Edits to a nanobody at a strand-and-loop surface of an LtfC/p132/Gp6 domain

The surface covered by the binder is a patch of beta strands and the loops beside them, on an LtfC/p132/Gp6 beta-sandwich domain-containing protein (the chain used here may be one domain of it). The patch is mixed in character: greasy side chains lie among several acidic ones, and one loop offers exposed backbone. The binder is a nanobody, a single antibody domain that reaches its target mainly through three loops, CDR1 to CDR3. All structures and binding outcomes described here are computed; none has been measured.

Target sequence: MASVQNLFDPTVQRALPLSKGGDLRFSVIDDRTDPPTPWPAGTVGIAEIENGEELLVFNGELIEGRLDFVLNNERTDAVPATTTKNKVRWTLRIAFASDPTTEIPVYEGPIYRGPYG

Starting nanobody sequence: EVQLVESGGGLVQAGGSLRLSCAASGRTFSLSSMGWFRQAPGKERTFVARIFVAIGSTYYADSVKGRFTISRDNAKNTVYLQMNSLKPEDTAIYYCAARGRRNSDGTFNYWGQGTQVTVSS

Structure prediction before any mutation:
Amino acid sequence: MASVQNLFDPTVQRALPLSKGGDLRFSVIDDRTDPPTPWPAGTVGIAEIENGEELLVFNGELIEGRLDFVLNNERTDAVPATTTKNKVRWTLRIAFASDPTTEIPVYEGPIYRGPYG
Amino acid sequence: EVQLVESGGGLVQAGGSLRLSCAASGRTFSLSSMGWFRQAPGKERTFVARIFVAIGSTYYADSVKGRFTISRDNAKNTVYLQMNSLKPEDTAIYYCAARGRRNSDGTFNYWGQGTQVTVSS
Repeated sequence: MASVQNLFDPTVQRALPLSKGGDLRFSVIDDRTDPPTPWPAGTVGIAEIENGEELLVFNGELIEGRLDFVLNNERTDAVPATTTKNKVRWTLRIAFASDPTTEIPVYEGPIYRGPYG
Repeated sequence: EVQLVESGGGLVQAGGSLRLSCAASGRTFSLSSMGWFRQAPGKERTFVARIFVAIGSTYYADSVKGRFTISRDNAKNTVYLQMNSLKPEDTAIYYCAARGRRNSDGTFNYWGQGTQVTVSS
């Protein structure tokens, strides 16, 4: 059985940049082709921040073939940056209606905060 | 560890309804989704329905769309499969399944023992 990850790139290691008082807004597109391939109808995108046993979950909104995420500051302001002491991390996964038994991890990594929080 | 226990199977006439339940226990925080599969005698286990635990989105096999509904109770440790307009071809052992959040291959890795559903014509 081929891994679902082999249908796309391996999980991309990427820091999630949070800023106190600011929403984080980004889109996930399939840009392995030019022009990018739209995500199929029914695609689910899930971004999660794990802080110990606390879990923050954000749905991607599928708009015009891309997954748009808004990580609002009311929920993220309390999330610390990842350090050797703080093992907080985030992930982003996608699932397709055509393959409903599998979730595809796309991104994972630490939480980054700049010098002002 | 997560344990899954199904209930609600039985014998029902074609056109009837049945509701299956699956209670999850143990480290249920670690689950990303729960779902139902079924296996008819001599056939491979096939997907029926899935609910993503945190967001509530659902997927269904084409053969059950419009007839079956997966749902989760407010405690978020029990999922249900409401099966309406049952047909003899729905006869199978129904398995509850769950996916652990950190399962690296992305598939369902926790399974119940199954509950028999028999639809008579």

Residues are numbered sequentially along each chain, not by an antibody scheme. On the target, the strands contribute V44, I46, E48, E50, L55, V57 and N59, with R93 and A95 close by; the main loop runs from F96 to E103. In the starting model, binder residues F52, I55 and Y59 of CDR2 cover the greasy strand residues, and Y59 also hydrogen-bonds to the target backbone at G42 and A95. Binder arginines answer the acids: R50 and R99 pair with E103, R101 with E48, and R102 with E50. F37, F47 and F108 rest against the loop at T101. Each mutant below is compared with the reference, the best design up to that point.

The first edit is F52→W, in CDR2. In the reference, F52 sits against I46, A95 and E103 of the target. Now, when it comes to F52→W, binding to the target is predicted to get worse, and the reference stays as it is. The model finds no reliable placement for W52, so its contacts are unknown. Tryptophan is also aromatic but larger, and the likely problem is a lack of room for the extra bulk.

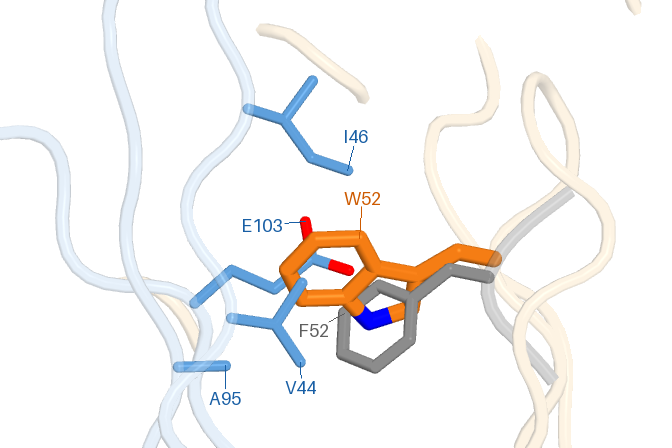
Close-up of F52→W, with the old side chain in gray, the new one in orange and target residues V44, I46, A95 and E103 in blue. These views use one predicted model apiece and draw its polar contacts as dashes; the text goes by what most predictions agree on, which may be fewer bonds.

The next edit is F108→K, in CDR3, where F108 lies against T101 of the target loop. If F108→K is tested, it should, on this prediction, come out far behind the reference, which is kept. K108 has no dependable modelled position. The edit trades a greasy aromatic ring for a flexible charged chain, and the loss of that greasy contact probably matters here.

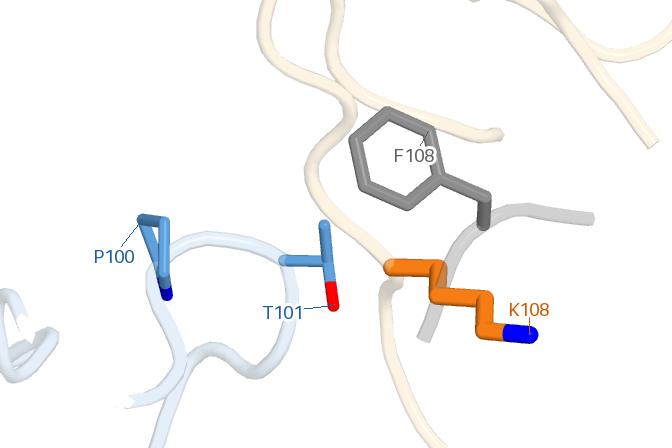
Close-up of F108→K beside target residues P100 and T101.

S32→D changes CDR1. S32 is a small, neutral residue that hydrogen-bonds to the target's E103. The S32→D mutant is a drop: it is predicted to bind the target far worse, and S32 remains in the reference. The contacts of D32 cannot be read with any certainty. A likely reason is that a charged and slightly larger group is hard to accommodate in this spot.

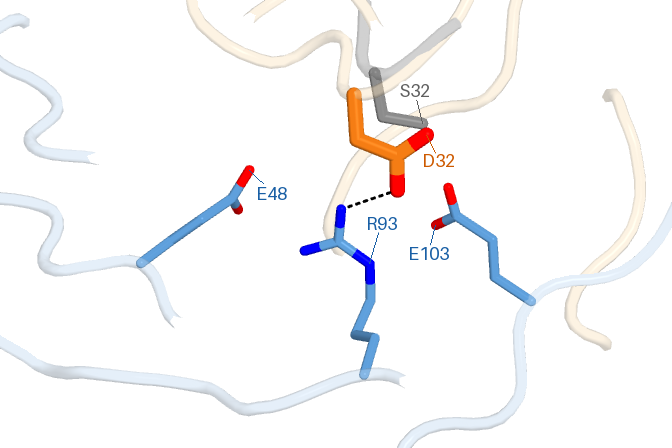
Close-up of S32→D with target residues E48, R93 and E103.

S57→P falls in CDR2. S57 makes only marginal contact with V44 of the target. Tagged S57→P, the binder is now predicted to bind the target far more readily, and the edit is carried forward into the reference. P57 rests properly against V44. Elsewhere, R50 gains a hydrogen bond to the backbone of T102, Y59 gains one to the backbone of A97, and I55 reaches V57. Proline's greasy ring plausibly suits valine better than serine's polar group does.

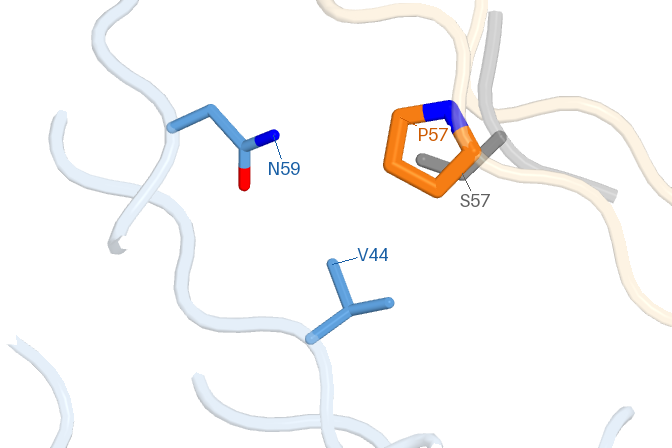
Close-up of S57→P with target residues V44 and N59.

The same position is edited again, this time as P57→R, replacing the proline that now lies against V44. Now, when it comes to P57→R, binding to the target is predicted to get much worse, so P57 stays. The model does not settle on a position for R57. The long, charged side chain is probably a poor substitute for a compact, greasy one beside valine.

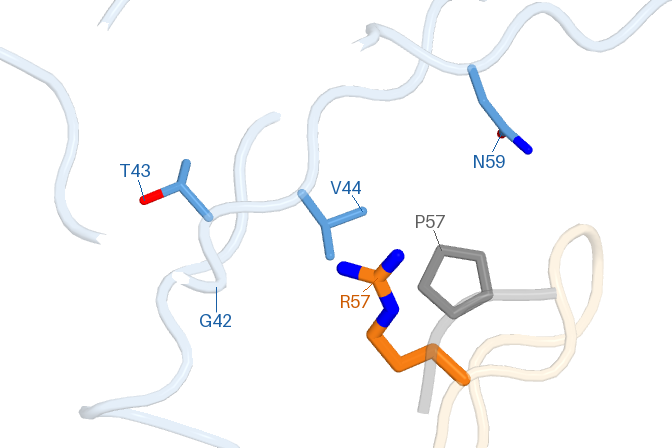
Close-up of P57→R with target residues G42, T43, V44 and N59.

I55→L is a conservative edit in CDR2. I55 touches I46, V57 and N59 of the target. If I55→L is tested, it should, by prediction, come out far behind the reference, which keeps its isoleucine. L55 of the binder cannot be placed with confidence. The two side chains match in size and greasiness and differ only in where they branch, so shape may be what counts; the contacts do not explain so large an effect.

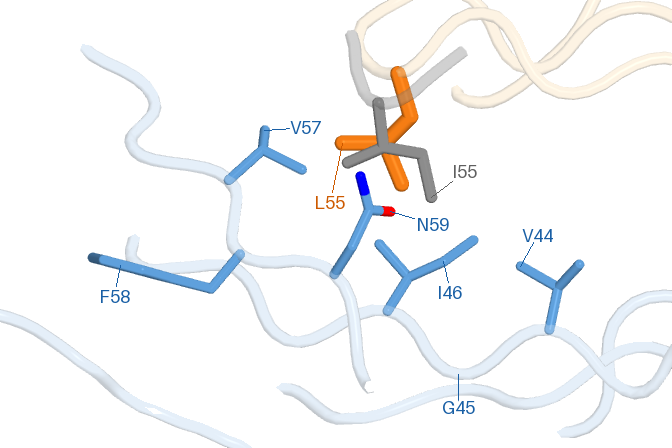
Close-up of I55→L with target residues V44, G45, I46, V57, F58 and N59.

A54→K is also in CDR2, where the small A54 sits against V57 of the target. The A54→K mutant is a keeper: it is predicted to bind the target better, and K54 joins P57 in the reference. K54 still rests on V57, and no other contact is reported to change. Lysine's longer hydrocarbon chain may simply cover more of the valine, though the contacts alone do not establish this.

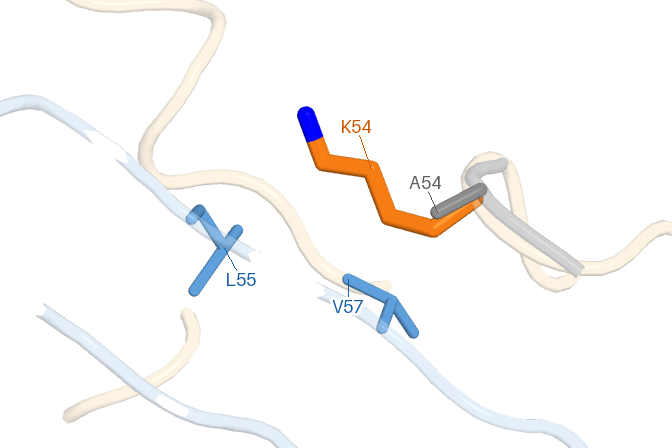
Close-up of A54→K with target residues L55 and V57.

R101→K exchanges one positive side chain of CDR3 for another. In the reference, R101 forms salt bridges with the target's E48 and E50 and lies along E48 and L55. Tagged R101→K, the binder is predicted to bind the target about as before, and with no gain the reference keeps R101. K101 holds its salt bridge with E50 and touches L55, but the one with E48 is gone, as is the hydrogen bond from S32 to E103. Keeping a positive charge near the acids may be enough to offset these losses.

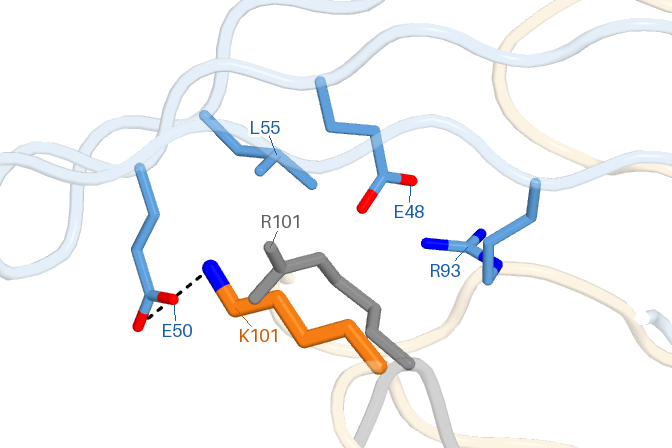
Close-up of R101→K with target residues E48, E50, L55 and R93.

S32→K returns to CDR1, where S32 still hydrogen-bonds to E103. Now, when it comes to S32→K, binding to the target is predicted to get much worse, and the serine stays. K32 has no trustworthy modelled contacts. Its positive charge might have been expected to suit E103, so charge matching alone does not seem to decide this position; the side chain's size is a likelier obstacle.

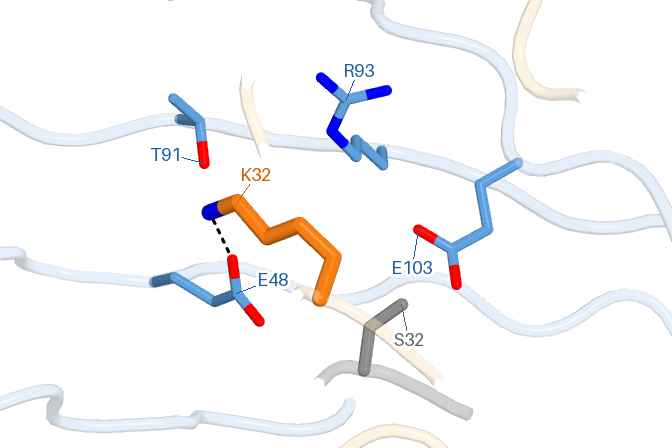
Close-up of S32→K with target residues E48, T91, R93 and E103.

Y59→A cuts a large CDR2 side chain down to a methyl group. Y59 hydrogen-bonds to the target backbone at G42, A95 and A97, and lies against V44, A95, F96, A97 and P100. If Y59→A is tested, it should, on the computed ranking, come out far behind the reference, and Y59 is retained. A59 touches only P100. R50 also loses its salt bridge with E103 and its hydrogen bond to the backbone of T102, while F29 gains contact with L55. The likely reason is the loss of a broad aromatic contact together with its hydrogen bonds.

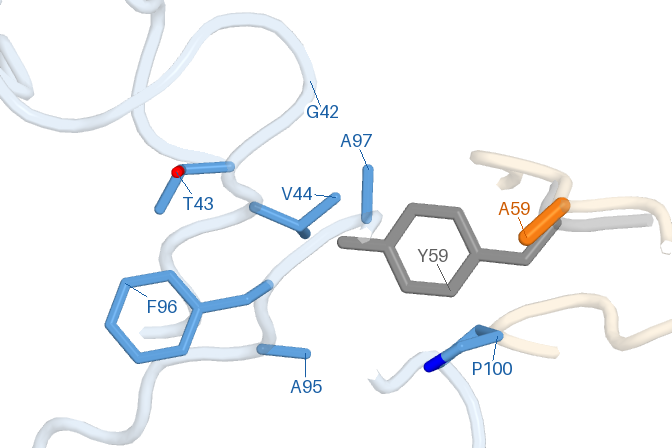
Close-up of Y59→A with target residues G42, T43, V44, A95, F96, A97 and P100.

F29→N changes CDR1, where F29 sits against E53 of the target. The F29→N mutant brings no gain and no loss: it is predicted to bind about as well as the reference, which is left unchanged. N29 only grazes L55, and I55 loses its contact with V57. F29 probably contributes little here, since its ring can be removed at no predicted cost.

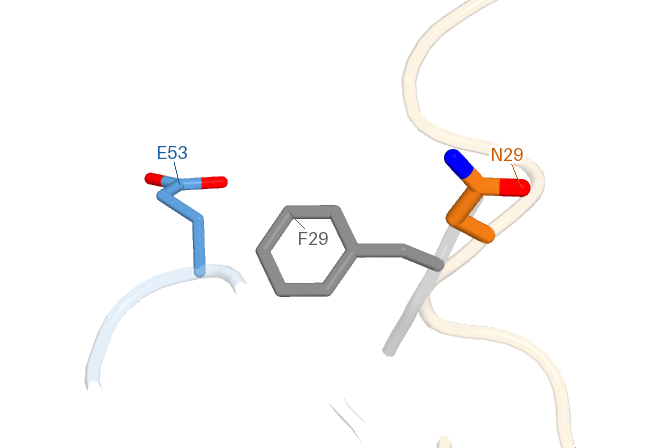
Close-up of F29→N with target residue E53.

R99→L is in CDR3. R99 forms a salt bridge with the target's E103, but it also lies close to R93, which carries the same charge. Tagged R99→L, the binder is now predicted to bind the target more readily, and L99 enters the reference alongside P57 and K54. L99 still touches E103, without the salt bridge, and R50 no longer lies against E103 although its salt bridge there remains. Relief from the repulsion by R93 is a plausible reason for the gain.

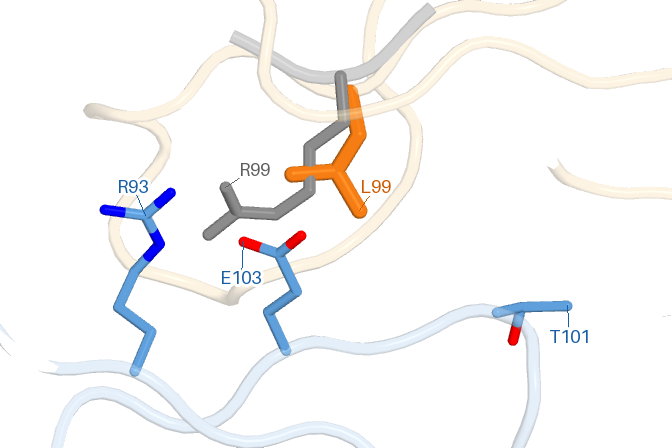
Close-up of R99→L with target residues R93, T101 and E103.

R50→F replaces a charged CDR2 residue with an aromatic one. R50 forms a salt bridge with E103 and hydrogen-bonds to the target backbone at P100 and T102. Now, when it comes to R50→F, binding to the target is predicted to get much worse, so R50 stays. F50 is not placed reliably. Phenylalanine can form neither the salt bridge nor those hydrogen bonds, which probably accounts for the drop.

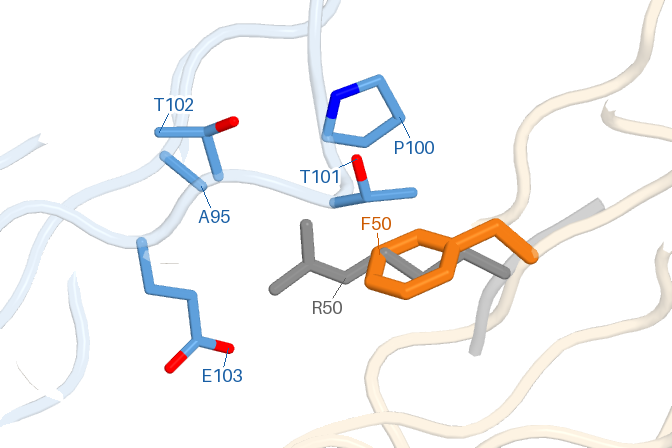
Close-up of R50→F with target residues A95, P100, T101, T102 and E103.

F29→L tries a smaller greasy residue in CDR1, where F29 now touches both E53 and L55. If F29→L is tested, it should, by prediction, come out level with the reference, which keeps F29. L29 holds on to L55 but loses E53. The contact with E53 therefore seems to be worth little.

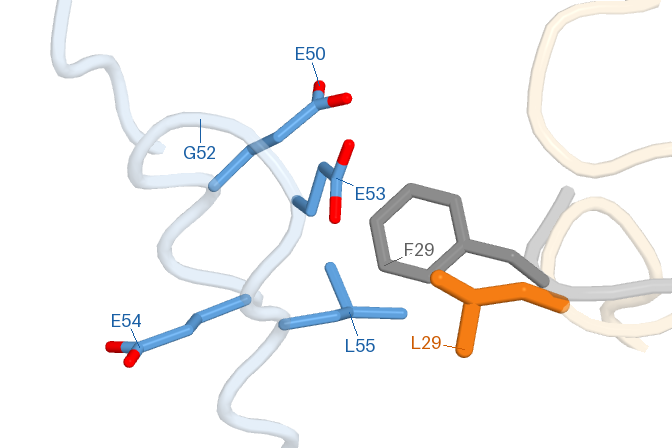
Close-up of F29→L with target residues E50, G52, E53, E54 and L55.

F29→N is then repeated, now with L99 present in the reference. The F29→N mutant again shows no gain and no loss, predicted to bind the target about as well as the reference, which does not change. N29 barely reaches L55, while K54 picks up contact with L55 and Y59 gains a hydrogen bond to the backbone of F96. These small gains may compensate for the lost ring.

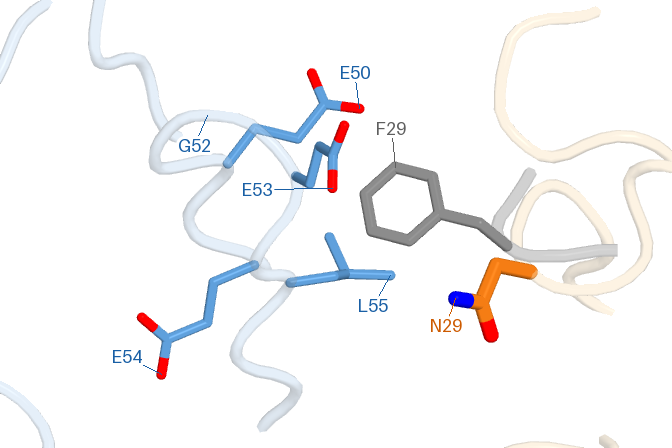
Close-up of F29→N in the later reference, with target residues E50, G52, E53, E54 and L55.

F52→Y returns to CDR2, where F52 now touches V44 as well as I46, A95 and E103. Tagged F52→Y, the binder is predicted to bind the target far less readily, and F52 is kept. Y52 has no settled position in the model. Tyrosine adds a polar hydroxyl to the same ring, and this snug, largely greasy site probably has no good place for it.

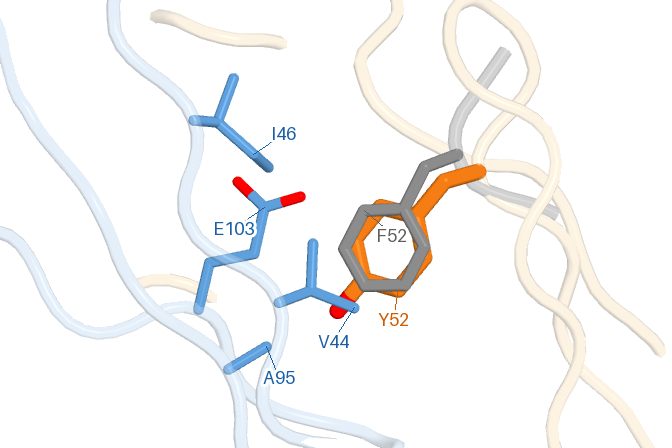
Close-up of F52→Y with target residues V44, I46, A95 and E103.

The best design overall is therefore the start plus S57→P, A54→K and R99→L, and it is predicted to bind far better than the start.

Final nanobody sequence: EVQLVESGGGLVQAGGSLRLSCAASGRTFSLSSMGWFRQAPGKERTFVARIFVKIGPTYYADSVKGRFTISRDNAKNTVYLQMNSLKPEDTAIYYCAALGRRNSDGTFNYWGQGTQVTVSS

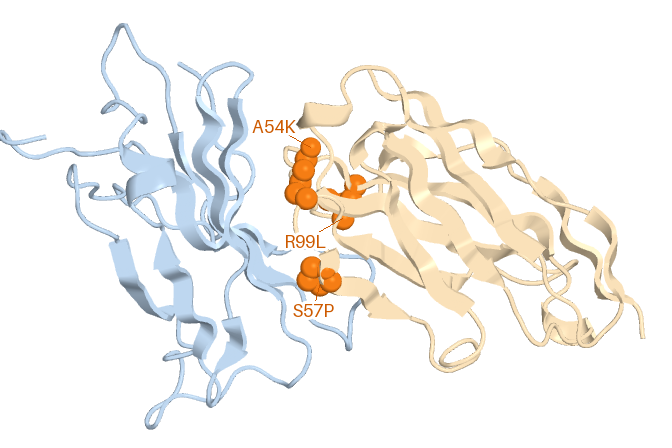
The whole final complex, with the target in pale blue, the binder in pale orange and the side chains that differ from the start as orange spheres.

Taken together, the predictions favor a binder whose CDR2 carries most of the interface. Against the greasy strand residues V44, I46 and V57, they favor phenylalanine at 52, isoleucine at 55 and proline at 57; a larger or more polar ring at 52, leucine at 55 and arginine at 57 all fare worse. Lysine at 54 is preferred to alanine, for reasons that remain tentative. Position 59 calls for a large aromatic side chain that can also hydrogen-bond to the loop backbone, and alanine there is costly.

Around the acids, positive charge helps only in the right places. R50 appears important for E103 and the nearby backbone, and either arginine or lysine serves at 101, facing E48 and E50. At 99, close to the target's own R93, leucine is favored over arginine. Position 32 favors the small, neutral serine over a charged residue of either sign, and 108 favors an aromatic ring over lysine against T101. Position 29 is tolerant, accepting phenylalanine, leucine or asparagine, which leaves it free for other design needs. R102, which pairs with E50, and the framework residues F37 and F47 were never varied, so their importance rests on modelled contacts alone.